The target is a response regulator from Vibrionaceae, possibly a single domain of it: MVGPAILVIDDIKINRMIINQMLKKLHLSANFQKNGIEAIKAVKNRQYDLIFMDCRMPKMDGFRATCHIRKQGCKVPIIALTACSTSEEYKRCIRSGMDDVLVKPYTVDNLENMINKWS

The starting design is a 72-residue minibinder: PPRQSRPLTNEEYSNVGERLLALVPPGDAEGIEKVHRIQSRVGGNPRLRRMFPRALERRSAAELEEFLRRQQ

Co-folded model of the target and the binder:
């Protein structure tokens, strides 16, 4: 029953459903939030071991949300979820305060490896 | 002026993926990953994002399973 406390932020329901089913396959679970503003509130209210943050969301994207979280002094690993694998995108993720990148589409093995690396 | 198809809303995009995911047995990592690949391909290609879901809207479960089997 005990595993890392995982937070996932993605504004699109199918994306949340996919990662949730992959996590269930790994015998893990997560809390979910739908936007960057909710993500910031969630981090203030609970301690997490790992965060998966979608980069591109309306209103407050994952880059801005990450900046806010880091300014609050939170050092929890944040893994970017992105469809874009360019070095420019990677640099933007790191500059915002993210720790690593998981490129869509990812596999259950990719997800497991990332969780093991950072949790 | 020519008719223009519009991009899918996020809700429409999600509904396509939800229909596909509903065909995947629980715990079937390969099936989940196929749906993820399809959603990523459709989402990353504006032409496909506009046109693809109408092709899927009227398919039976058997047709959607065959579609999934053909995706790599």
């Amino acid at each position: 029953m005990v595993g890392p406390a995982i937070l996932v932020i993605d504004d699109i329901k199918i994306n949340r459903m996919i990662i949730n089913q992959m996590l269930k396959k790994l015998h893990l679970s997560a809390n979910f939030q739908k936007n960057g503003i909710e993500a910031i509130k969630a981090v203030k209210n609970r301690q997490y071991d790992l965060i998966f943050m979608d980069c591109r969301m309306p209103k407050m994207d994952g880059f801005r949300a990450t900046c806010h979280i880091r300014k609050q002094g939170c050092k929890v690993p944040i893994i970017a979820l992105t469809a874009c694998s360019t070095s420019e995108e990677y640099k933007r993720c790191i500059r915002s305060g993210m720790d690593d990148v998981l490129v869509k589409p990812y596999t259950v093995d990719n997800l497991e490896n990332m969780i093991n690396k950072w949790s | 002026p020519p008719r223009q198809s519009r991009p899918l809303t996020n809700e429409e995009y999600s509904n396509v993926g939800e229909r596909l995911l509903a065909l995947v047995p629980p715990g079937d990592a390969e099936g989940i990953e196929k749906v993820h690949r399809i959603q990523s391909r459709v989402g990353g290609n504006p032409r496909l994002r506009r046109m693809f879901p109408r092709a899927l809207e009227r398919r039976s479960a058997a047709e959607l399973e065959e579609f999934l089997r053909r995706q790599q």

The target site combines a helical surface, including K13, I14, M17, I18, Q21, M22, K25 and V108, with loops carrying D11, I12 and K104 through T107. The binder's first helix lies along target I12 to Q21, and its second reaches across to target P105 to V108. All structures and binding effects here are computed, and none has been measured. Swaps always name binder residues, and each design is built from and compared with the best so far, called the working design.

The first design combines Y13H and V35F, and is predicted to be very harmful. Y13 rests against target I12, while V35 only grazes target I18. With the swaps, the binder has no reliable placement. Histidine offers less hydrophobic surface than tyrosine, and phenylalanine may be too bulky, but the two effects cannot be separated.

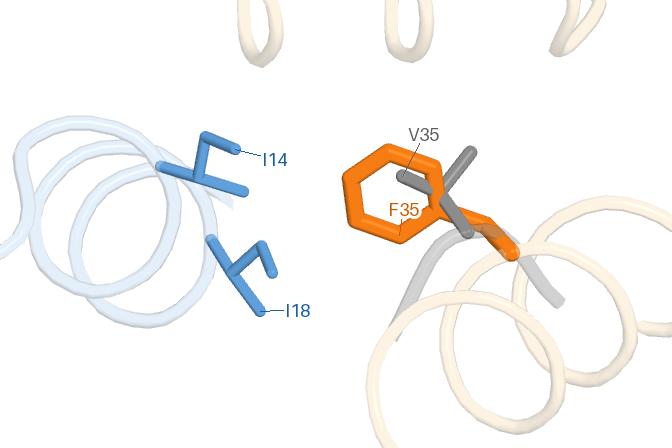
V35F near target I14 and I18, with the old side chain gray, the new one orange and target residues blue. Throughout, dashed lines are the polar contacts of just the one model drawn; the text counts only contacts that most of the models share.

With Q39M and G43A, computed binding goes up. Q39 lies against target I14, yet neither M39 nor A43 keeps a steady hold on the target. Binder L21 and A29 also lose contact with target I14 and V108, respectively, so the contacts do not explain the gain. Both swaps sit in the second helix and may stabilize it, since methionine and alanine favor helices. This becomes the working design.

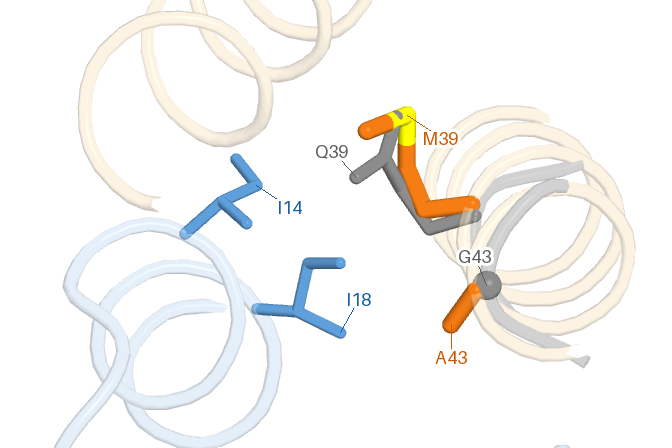
Q39M and G43A near target I14 and I18.

Next come L21T, I32V and E33D, and predicted affinity is much lower. Originally L21 covers target M17 and Q21, I32 meets target Q21 and M22, and E33 hydrogen-bonds to the backbone of target V108. The binder now sits differently: T21 moves to target K13 and I14, V32 to target M17, I18 and Q21, and D33 forms a salt bridge with target K25. The shorter side chains may be unable to support the original arrangement.

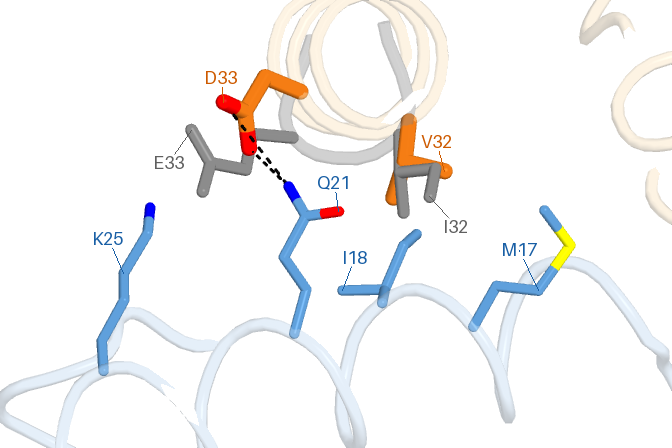
E33D and I32V with target M17, I18, Q21 and K25, the old binder laid onto the new pose.

Pairing S14A with S40D is expected to hurt badly. S14 hydrogen-bonds to the backbone of target I14, whereas alanine has no hydroxyl and only brushes that stretch. D40 keeps serine's contact with target P105 and adds target K104, but without a salt bridge. The lost bond or a poorly compensated charge could be responsible.

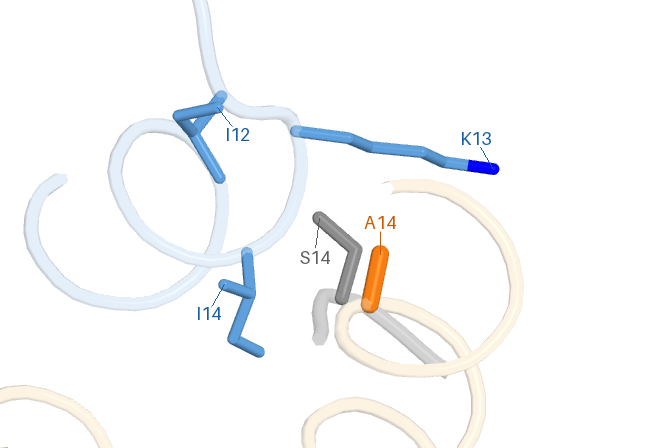
S14A beside target I12, K13 and I14.

Computed binding drops sharply with N10E and E33R. In the working design, N10 touches target I12 and E33 sits against target T107 and V108. No dependable complex emerges for the variant. Arginine cannot accept a backbone hydrogen bond as glutamate can, and E10 may bring negative charge close to target D11.

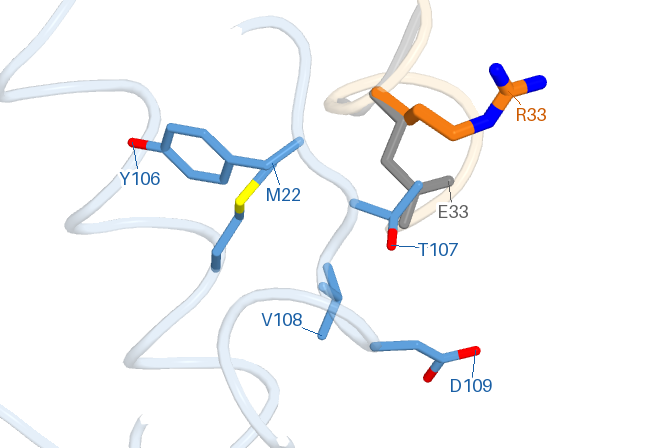
E33R near target M22 and Y106 through D109.

S14M together with E33H is predicted to be strongly harmful. Both original side chains bond to the target's backbone, S14 at target I14 and E33 at target V108. The variant's position is uncertain, perhaps because both helices lose a polar anchor at once.

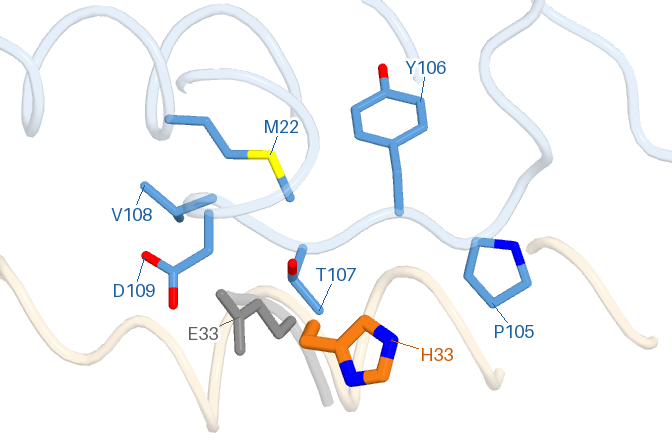
E33H near target M22 and P105 through D109.

For Y13H, A29W and H36N, predicted affinity is far lower. W29 gains packing against target Q21 and K25, but H13 only skims target I12 and I14, where tyrosine lay snugly. N36 preserves histidine's hydrogen bond to the backbone of target Y106 and touches target I18 and M22, while giving up packing on target P105 and Y106. The rings of Y13 and H36 may supply a fit that contacts elsewhere cannot replace.

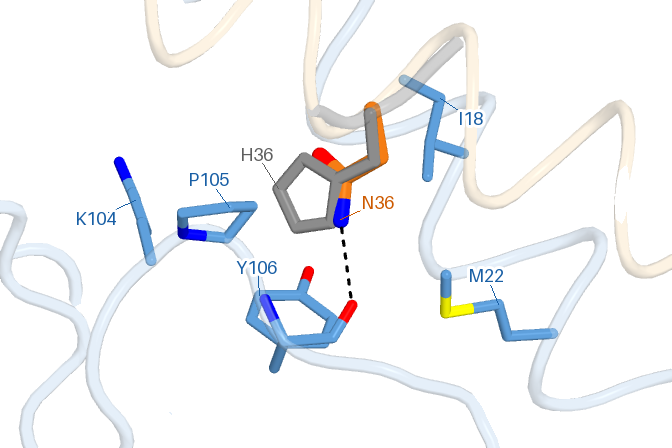
H36N among target I18, M22, K104, P105 and Y106.

The combination of E18D, E33A and R37Y sends computed binding steeply down. E18 normally forms a salt bridge with target K13, E33 holds the backbone of target V108, and R37 leans on target P105. The variant cannot be placed with confidence. Aspartate retains the charge but may lack the reach, and alanine has no side-chain bond to offer.

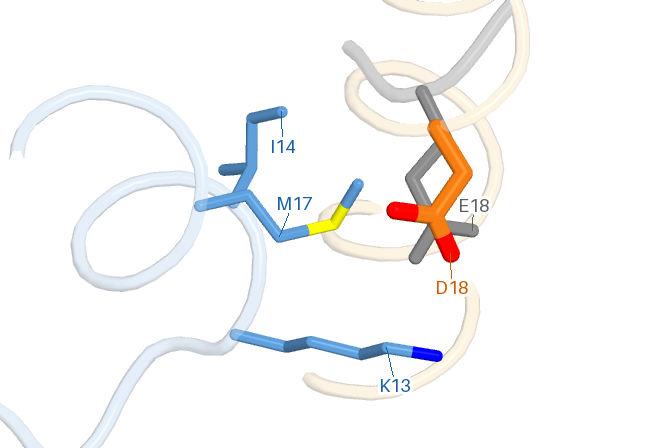
E18D near target K13, I14 and M17, the variant laid onto the earlier design's pose.

S14T, H36M and S40K are expected to hurt considerably. M36 occupies much the same pocket as histidine but loses the bond to the backbone of target Y106. T14 touches target K13 instead of bonding to target I14, and K40 stays on target P105. The missing hydrogen bonds are a plausible cause, though K40 also puts positive charge near target K104.

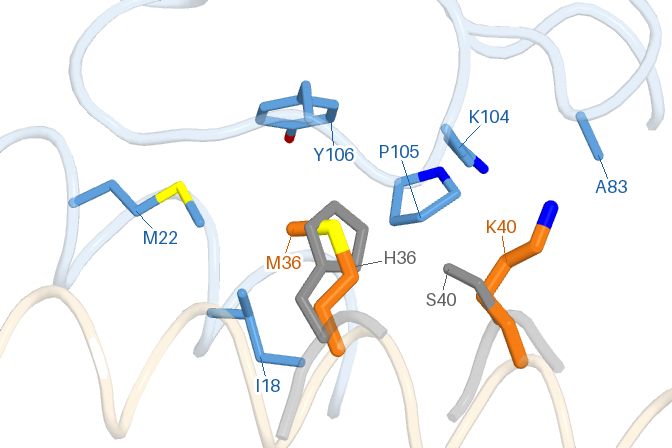
H36M and S40K with target I18, M22, A83 and K104 through Y106.

With P2A, S40T and S60L, predicted affinity is much higher. Threonine adds a methyl group and packs against target K104 as well as P105, and binder S14 gains a bond to the backbone of target K13. Position 2, in a loop, and position 60, in the fourth helix, make no lasting target contact before or after, so any effect there is probably indirect. No single swap can take the credit, and all three enter the working design.

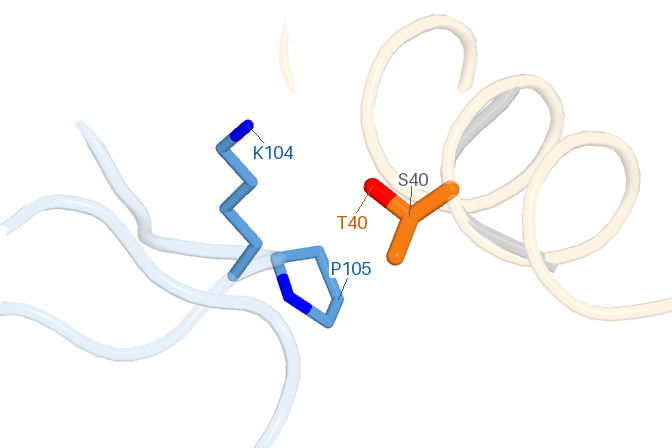
S40T against target K104 and P105.

A design carrying I32M and E33K is predicted to be very harmful. M32 meets target M22 just as isoleucine does. K33, however, retains only target T107, losing both the packing and the backbone bond at target V108. Replacing a hydrogen-bond acceptor with a positively charged donor looks the likelier problem.

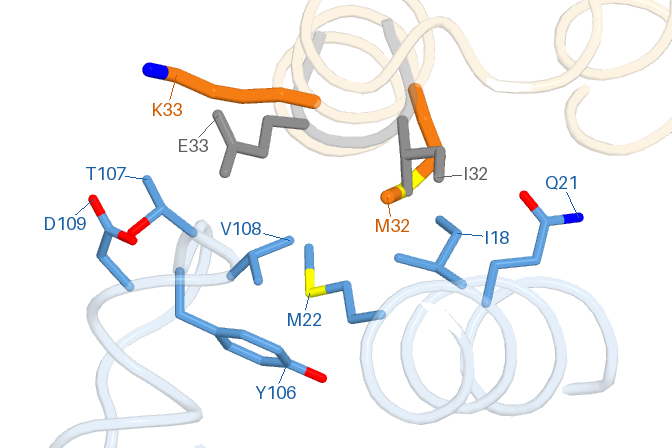
E33K and I32M with target I18, Q21, M22 and Y106 through D109.

T40S with F52K is predicted to be harmless, leaving binding about level. Serine keeps target P105 and lets go of target K104, while loop position 52 has no steady target contact in either form. Unless the swaps offset each other, this suggests that threonine's methyl group was not the main source of the earlier gain. The working design keeps T40 and F52.

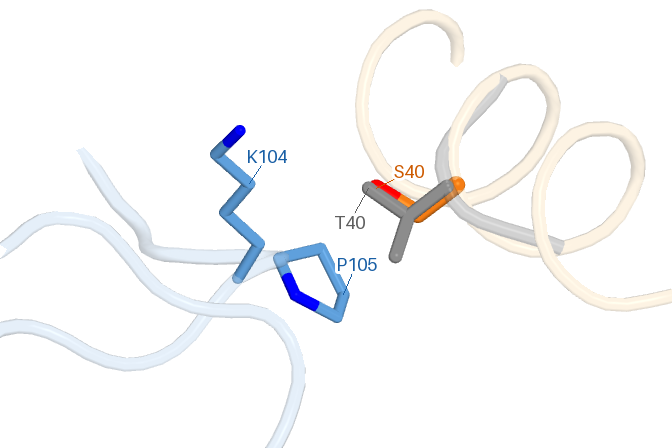
T40S beside target K104 and P105.

Computed binding falls a long way under S14F, E33D and V35Y. S14 had bonded to the backbone of target K13 and I14, E33 to that of target V108, and V35 had lain just off target I18. No trustworthy arrangement remains. Two large rings may crowd the interface while aspartate falls short of its partner.

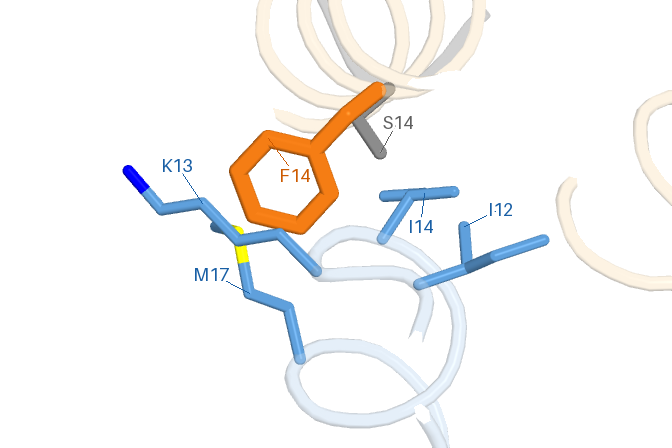
S14F near target I12, K13, I14 and M17, the variant laid onto the earlier design's pose.

S14E and T40Q leave predicted affinity essentially unchanged. E14 gives up target I14 but keeps a bond to the backbone of target K13 and packs against target I12 and K13. Q40 touches target K104 and P105, as threonine does. Both positions therefore appear to tolerate a longer polar side chain, at least together. The working design stays as it is.

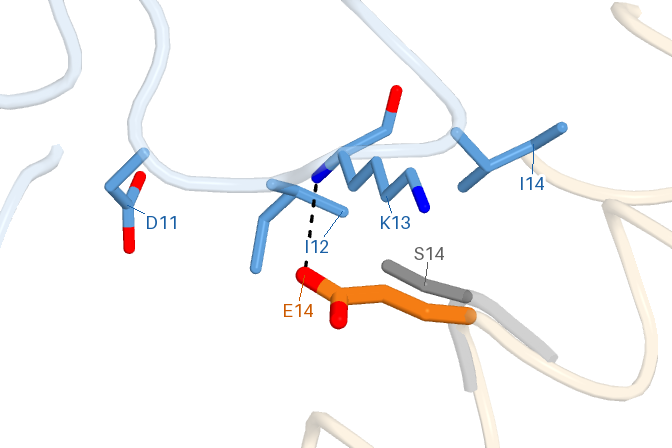
S14E beside target D11 through I14.

The set E33H, V35W and H36Y is expected to hurt severely. W35 packs on target I14 and I18, exceeding valine's light touch. However, H33 no longer bonds to target V108, and Y36 stays in the pocket without bonding to target Y106. Binder S14 also loses its bond to target K13. Added aromatic bulk seems a poor trade for these backbone interactions.

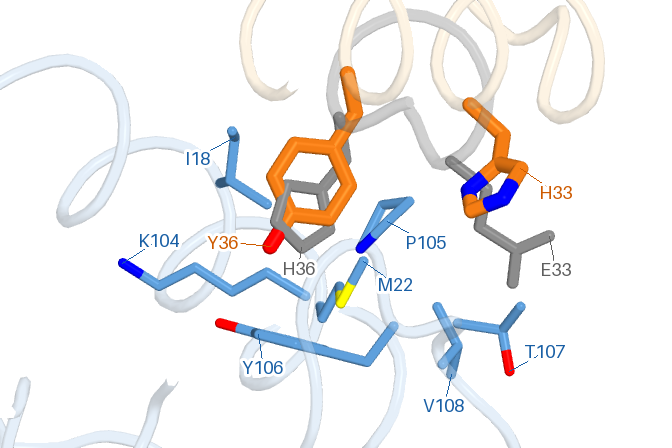
H36Y and E33H with target I18, M22 and K104 through V108.

When N10Q accompanies E33R, predicted affinity is far lower. Q10 keeps target I12 and adds a hydrogen bond to target D11. R33, like lysine before it, touches target T107 but loses target V108. That loss probably outweighs the new bond.

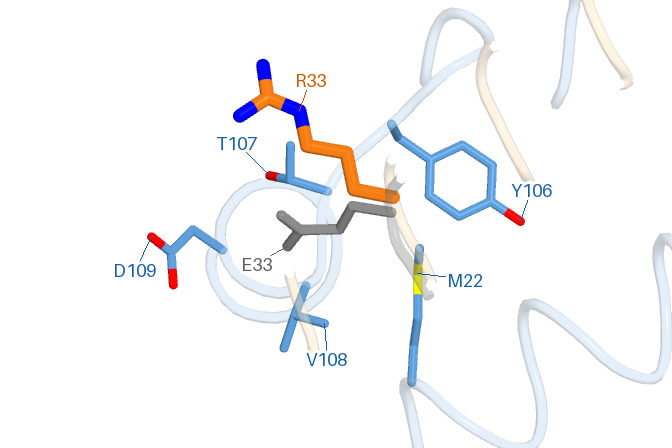
E33R near target M22 and Y106 through D109.

With Y13L, E18D and H36V, computed binding goes down heavily. The swaps remove the ring lying on target I12 and I14, shorten the acid paired with target K13, and replace the histidine bonded to target Y106. The binder's placement becomes unreliable, so the damage cannot be assigned to one position.

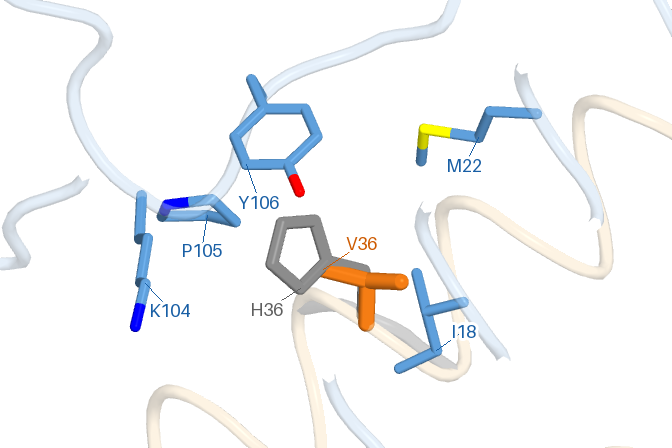
H36V near target I18, M22 and K104 through Y106, the variant laid onto the earlier design's pose.

The best design overall carries P2A, Q39M, S40T, G43A and S60L. Its interface is confidently modelled, and its predicted affinity is much higher than that of the start.

Final sequence: PARQSRPLTNEEYSNVGERLLALVPPGDAEGIEKVHRIMTRVAGNPRLRRMFPRALERRLAAELEEFLRRQQ

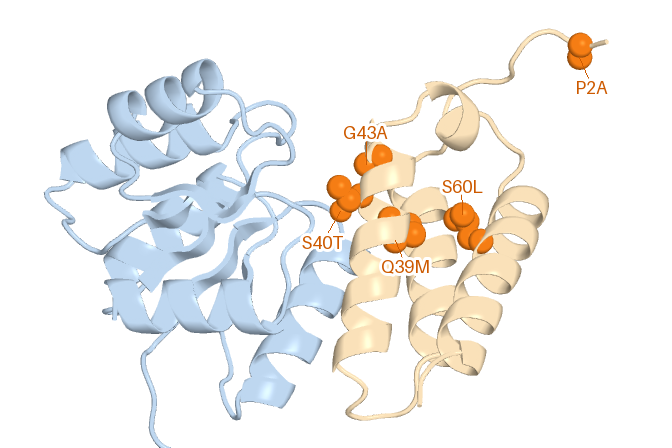
The final complex, with the target pale blue, the binder pale orange and side chains that differ from the start as orange spheres.

The predictions favor a binder that pairs hydrophobic packing with hydrogen bonds to the target's backbone. On the second helix, that means glutamate at 33 to reach target V108, and histidine at 36 to bond to target Y106 while nestling against target I18, M22 and P105. Every design replacing either has much lower predicted affinity, although each also carries other swaps. I32 covers target M22, R37 meets target P105, and position 40 accepts the uncharged polar residues serine, threonine and glutamine.

On the first helix, the predictions favor Y13 over target I12 and I14, a serine or glutamate at 14 that bonds to the nearby backbone, E18 paired with target K13, and L21 against target M17 and Q21. They argue against aromatic bulk at 35, charge at 40, and shortening or reversing the acid at 33. The computed gains come from designs that keep the main anchors and mostly change residues with no steady target contact in the resulting complex.